# Minibinder design against nucleoid-associated protein AB57_1909

The target was nucleoid-associated protein AB57_1909 from Acinetobacter baumannii.

Target sequence: MNINMLMQQAQRMQKDMESNIKKAKEELAQTEVHAEAGGGLVKVTMTGRYIVKRIEINPELLQDEPDMIEDLIAAAVNDAVRQAEVVSEEKMQKANSGMGLPPGLAGMF

Starting binder: SRREQRAQQLVQQLLQRQAAFIEVFNAAAAEELEELREAGASEEEVKKREEEQKEKEKQLREAFAKQEQFIRELISQ

Predicted starting complex, target first:
Amino acid sequence: MNINMLMQQAQRMQKDMESNIKKAKEELAQTEVHAEAGGGLVKVTMTGRYIVKRIEINPELLQDEPDMIEDLIAAAVNDAVRQAEVVSEEKMQKANSGMGLPPGLAGMF
Amino acid sequence: SRREQRAQQLVQQLLQRQAAFIEVFNAAAAEELEELREAGASEEEVKKREEEQKEKEKQLREAFAKQEQFIRELISQ
């Protein structure tokens, strides 16, 4: 492989990695996680970019003390964050691994 | 934190790929000079080609450094 081809391949590899990371971030914005607390009394839908899209509260819970409601919402949101963290880590790793080559190999493709 | 650790792992993988590419580049550059000598090129021609190769390596390393900075900024958003 000649030097000029290697320079062109380096440029393409740089563009591909940058594009893959941007695409993964865009896909995370469209990815939803669903968390619950209190056996389903509170349900939270959150994106992979940590935007809460919806909180659903079972009407039966509305009869309880405000502290109980608040505690369950906090628990569901925190669980949604943990789920979003897992999805984000997986998506970013996949975006990077599609371009990963073992160190020292001549095939940078 | 775990997020910082994951971000650093992604950057480390980038740096490893860049280093591997430089090794491939240097091997190809050395082979090109040997082929030039075998074809009867003068010492002056070989030195000129080597200087051109070193300039391209410099450009490649500069592009890689810019990419590292860009990727660090991108994943920190």

Nothing was measured in the laboratory, and all structures and effects on binding are a model's predictions.

## The binding faces of the two helices

The first variant changed Leu10 to Ile in helix 1 of the starting binder and was expected to make no real difference. Leucine had rested against target Met92 and Asn96, whereas isoleucine, which branches closer to the backbone, reached only Met92. Keeping that hydrophobic contact may have been enough. The starting binder remained the template, the best design so far and the basis for the next variant.

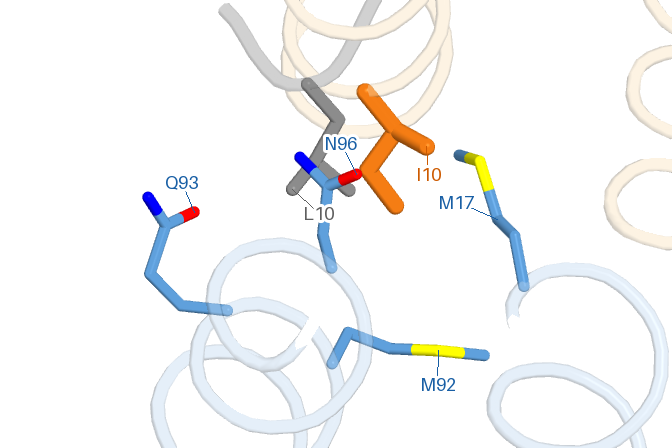
Binder Leu10 to Ile, with the old side chain in gray, the new one in orange, and target Met17, Met92, Gln93 and Asn96 in blue. These views use one predicted model apiece and draw its polar contacts as dashes; the discussion ignores those that don't recur across predictions.

Phe64 to Val, in binder helix 2, was expected to hurt and was dropped. The ring had lain against target Ala10 and Gln14, but valine found no steady partner. Neighboring binder Ala63 also lost its backbone hydrogen bond to target Gln14. Valine was probably too short to span the gap to the target helix.

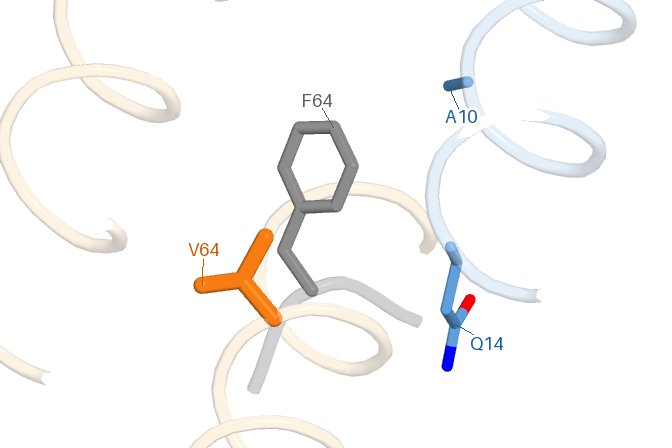
Binder Phe64 to Val, beside target Ala10 and Gln14.

The next variant combined Leu10 to Met and Phe21 to His in helix 1 with Ile71 to Phe and Leu74 to Phe in helix 2. Together these edits were expected to help, and the variant became the template.

In helix 1, Met10 kept the contact with target Met92, added Gln93 and made a backbone hydrogen bond to Asn96. Binder His21 stayed against target Leu6, Gln9 and Ala10, giving up Met13 but hydrogen bonding to the Leu6 backbone. In helix 2, Phe71 met target Met17 and Asn96, where isoleucine had met Glu18. Binder Phe74 still touched target Ile21 and Lys25 and now reached Met92, while losing Lys22 and a backbone hydrogen bond to Lys25. Both new phenylalanines thus bridged target helices, plausibly helped by the way flexible methionines mold around aromatic rings. This variant alone could not assign credit to any one edit.

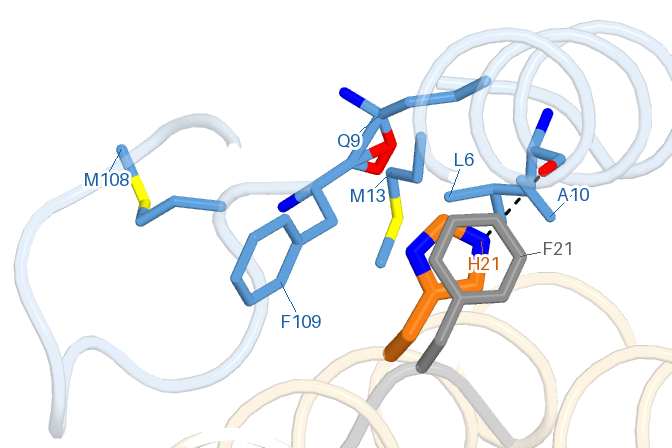
Binder Phe21 to His, with target Leu6, Gln9, Ala10 and Met13.

## Helix 1 and the target's C-terminal region

Changing binder Arg17 to Met was expected to hurt, so the template kept arginine. Arginine had hydrogen bonded to the side chain and backbone of target Asn96 and leaned on Met99. Methionine instead sat among target Met13, Leu101, Leu105 and Phe109, and hydrogen bonds from binder Met10 and Gln13 also disappeared. Extra hydrophobic contact evidently did not ensure a better prediction, although the contacts did not establish which change was responsible.

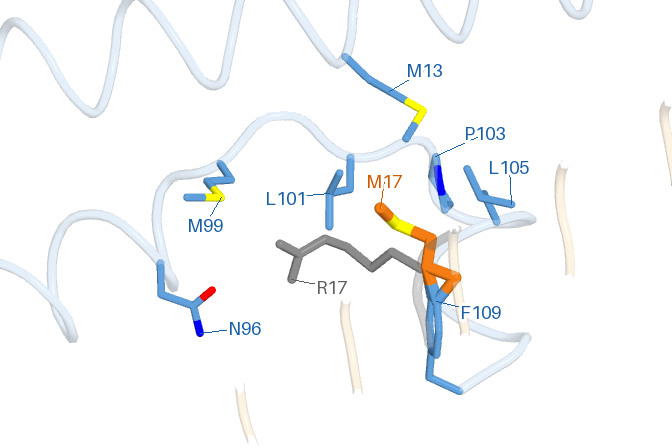
Binder Arg17 to Met, among target Met13, Asn96, Met99, Leu101, Leu105 and Phe109.

Near the start of helix 1, Arg6 to Asn was expected to neither help nor hurt. Arginine's salt bridge with target Glu89 became a hydrogen bond to the same residue, suggesting that a neutral polar group could serve here about as well as a positive charge. The edit was not carried forward.

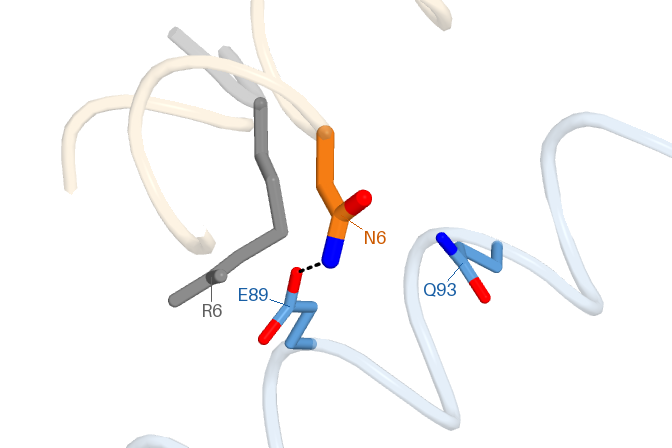
Binder Arg6 to Asn, near target Glu89 and Gln93.

Arg17 to Ile left predicted binding about level, and the template stood. Isoleucine touched target Leu101 and, like methionine, gave up the hydrogen bonds to target Asn96. Losing those bonds therefore could not by itself explain the methionine result. The compact, branched side chain may have suited the target's C-terminal loop better than the longer methionine did.

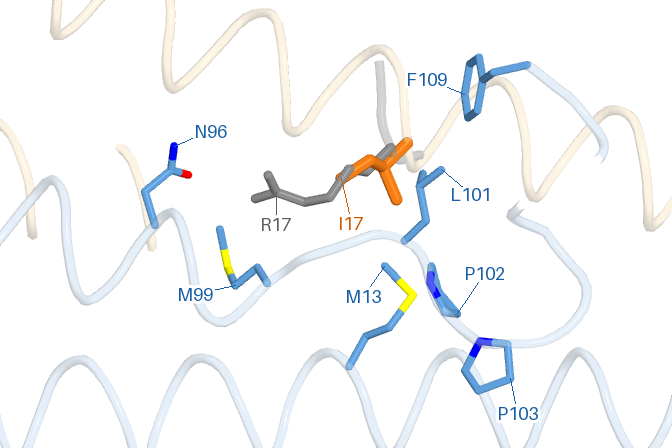
Binder Arg17 to Ile, with target Met13, Asn96, Met99 and Leu101.

One turn further along, His21 to Met was also expected to have little effect and was not kept. Methionine lost the contact and hydrogen bond with target Leu6, retained Gln9 and Ala10, and picked up Pro102. The new nonpolar contact may have offset what was lost.

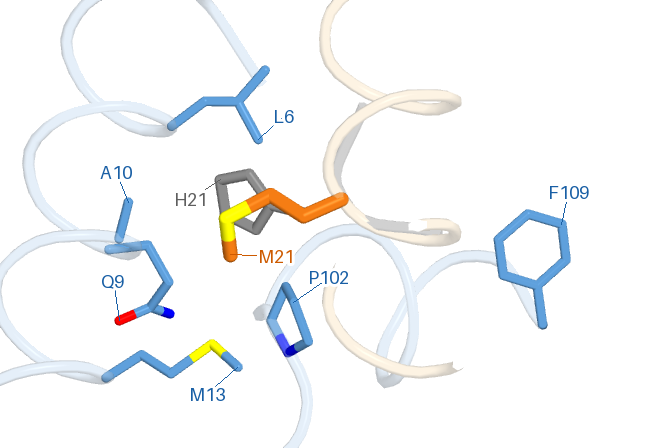
Binder His21 to Met, among target Leu6, Gln9, Ala10, Met13 and Pro102.

## The patch around target Met17 and Ile21

Near the end of binder helix 2, Phe74 to Ile was expected to hurt and was set aside. Isoleucine still touched target Ile21 and Lys25 and made a backbone hydrogen bond to Lys25, but it no longer reached Met92. The starting leucine had not reached Met92 either. The likely advantage of phenylalanine was a ring long enough to cover hydrophobic surface on both target helices.

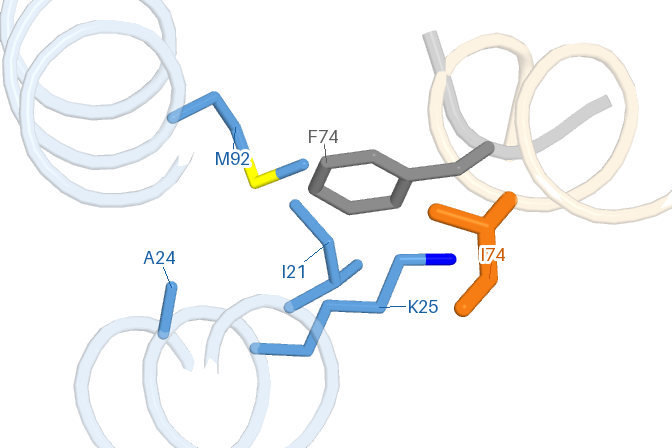
Binder Phe74 to Ile, with target Ile21, Ala24, Lys25 and Met92.

A turn earlier, Phe70 to Ala was expected to help, and it entered the template. The ring had covered target Met17, Glu18 and Ile21, whereas alanine only grazed Ile21. Binder Phe74 gained a contact with target Ala24, while binder Leu14 lost its hold on target Met17 and binder Gln67 lost a hydrogen bond to target Gln14. These changes did not readily explain the gain. Removing a bulky ring beside Phe71 and Phe74 may have eased crowding, and alanine generally favors helices.

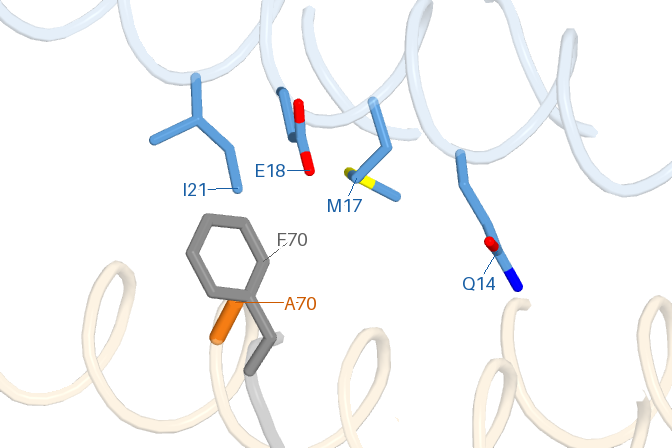
Binder Phe70 to Ala, opposite target Gln14, Met17, Glu18 and Ile21.

On this template, Leu14 to His in helix 1 was expected to hurt, and leucine stayed. Leucine had lightly brushed target Met17 and Asn96, and histidine brushed only Met17. Elsewhere, binder Met10 lost its backbone hydrogen bond to target Asn96. The direct contacts were too faint to settle the cause, but a polar ring may have been costly in a hydrophobic spot that offered it no hydrogen bond to the target.

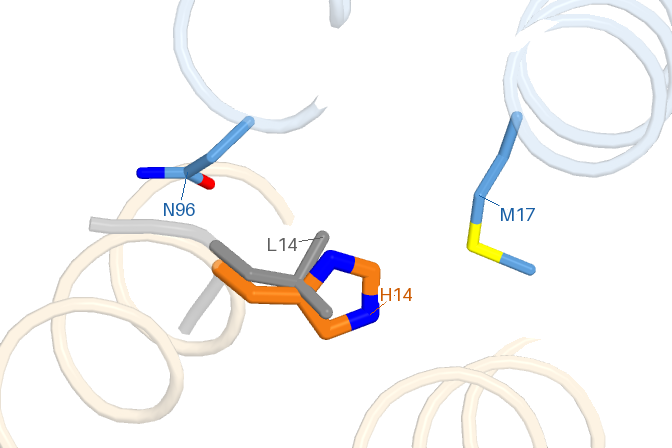
Binder Leu14 to His, near target Met17 and Asn96.

## The target's N-terminal end and the binder's outer surface

Leu60 to Val, midway along binder helix 2, was expected to help and gave the next template. Leucine had touched only target Met7, while valine met both Met7 and Ala10. Nearby, binder Lys56 settled against target Ile3 and Asn4, and binder Leu14 regained target Met17, although binder His21 lost target Ala10 and binder Phe25 lost target Met7. The shorter side chain may have let helix 2 sit more snugly along the target.

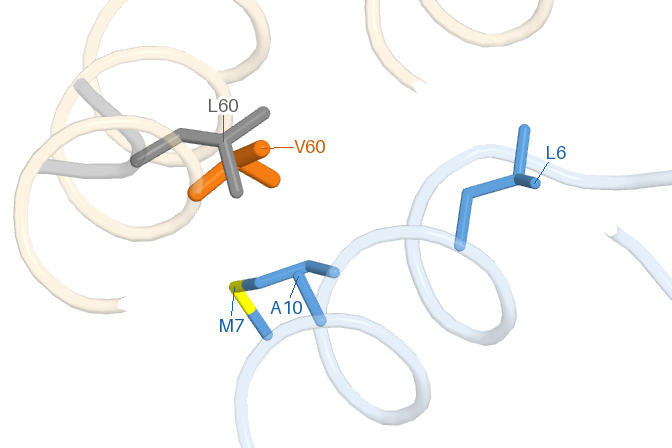
Binder Leu60 to Val, beside target Leu6, Met7 and Ala10.

Asn26 to Glu and Glu38 to Lys in helix 1, made together with Glu50 to Gln and Gln59 to Lys in helix 2, were expected to change little. Binder positions 26, 38 and 50 had no lasting contact with the target before or after, which probably explained their tolerance of altered charge. Binder Lys59 remained against target Met7 but lacked glutamine's hydrogen bond to Gln11. None of these edits was retained.

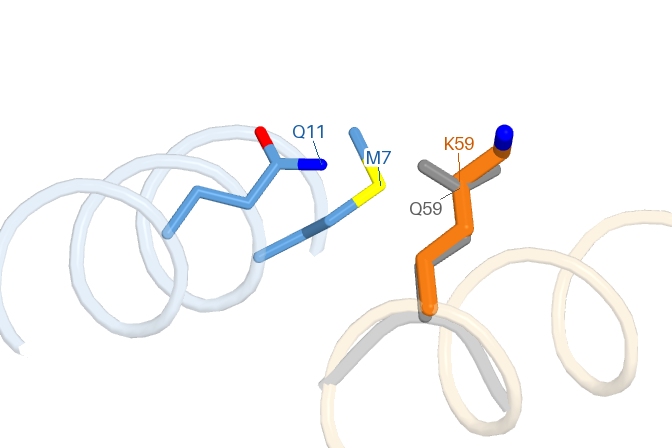
Binder Gln59 to Lys, with target Met7 and Gln11.

Another variant joined His21 to Phe, Lys56 to Phe, Gln59 to Lys and Ile75 to Val, with no net help or harm expected. Binder Phe21 exchanged the hydrogen bond to target Leu6 for added contact with Ala10, Met13 and Leu101. In helix 2, Phe56 still covered target Ile3, Asn4 and Met7 but could not hydrogen bond to Asn4. Binder Lys59 again lacked the bond to target Gln11, and binder Val75 kept target Met92. Broader packing may have balanced the lost polar contacts, and the template was unchanged.

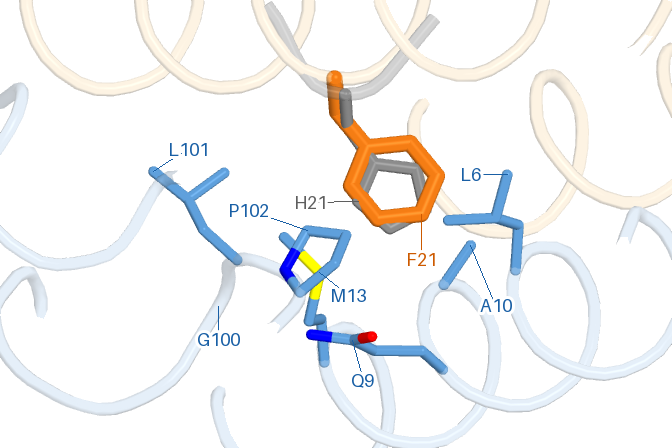
Binder His21 to Phe in the combined variant, with target Leu6, Gln9, Ala10, Met13, Leu101 and Pro102.

## The middle of helix 1

Made alone, His21 to Phe was expected to be neutral, so histidine remained. Phenylalanine kept target Leu6, Gln9 and Pro102, added Ala10 and Met13, and lost the hydrogen bond to the Leu6 backbone. Alongside the methionine variant, this suggested that the site accepted either that bond or more hydrophobic contact.

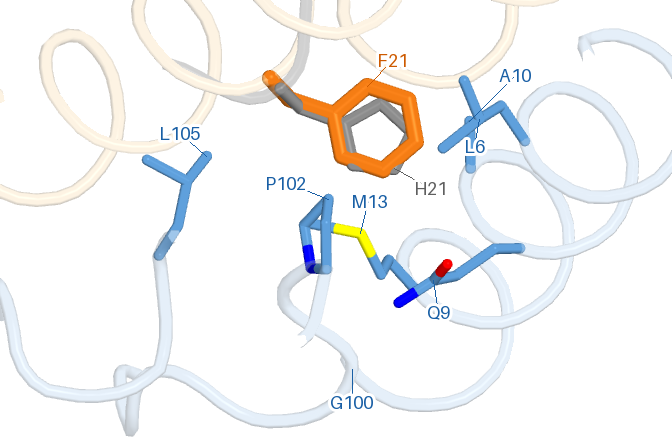
Binder His21 to Phe alone, with target Leu6, Gln9, Ala10, Met13 and Pro102.

No appreciable change was expected from Met10 to Leu, which was not adopted. Leucine reproduced methionine's contacts with target Met92 and Gln93 and its backbone hydrogen bond to Asn96. Since binder positions 10 and 21 could each revert at little predicted cost, the earlier combined gain probably owed more to Phe71, Phe74 or both.

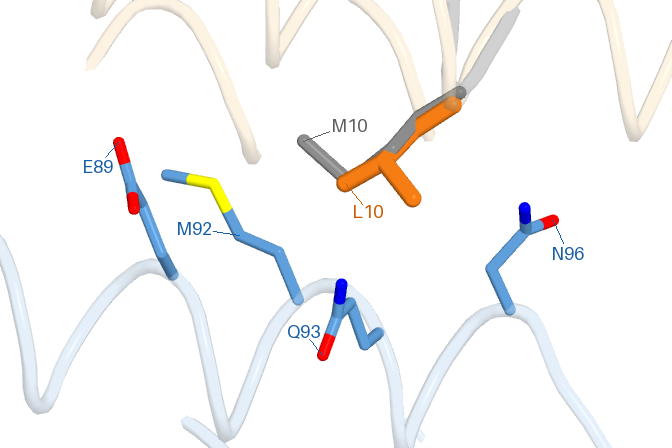
Binder Met10 to Leu, beside target Glu89, Met92, Gln93 and Asn96.

## The whole interface

The best design was the template established by Leu60 to Val. It also carried Leu10 to Met, Phe21 to His, Phe70 to Ala, Ile71 to Phe and Leu74 to Phe. It was predicted to bind far better than the starting binder, and its interface was modelled with confidence.

Final binder: SRREQRAQQMVQQLLQRQAAHIEVFNAAAAEELEELREAGASEEEVKKREEEQKEKEKQVREAFAKQEQAFREFISQ

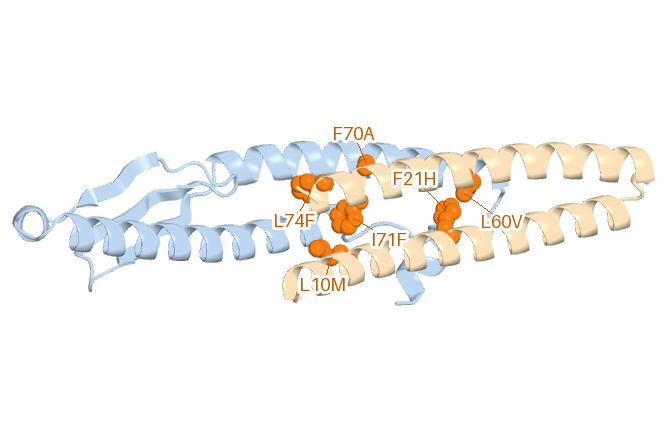
The final complex, with the target in pale blue, the binder in pale orange and side chains that differ from the start as orange spheres.

The predictions favored a particular pattern of sizes along binder helix 2. Large rings suited position 64, against target Ala10 and Met13, and position 74, between target Ile21 and Met92. Binder Phe71 made a similar bridge between target Met17 and Asn96, though it was never tested alone. Smaller residues were preferred beside these rings, with valine at 60 and alanine at 70.

Helix 1 was more permissive. The predictions accepted leucine, isoleucine or methionine at 10, histidine, methionine or phenylalanine at 21, arginine or isoleucine at 17, and arginine or asparagine at 6 as a polar partner for target Glu89. They preferred leucine to histidine at 14, and disfavored methionine at 17 and the replacement of the rings at 64 and 74 with short, branched side chains.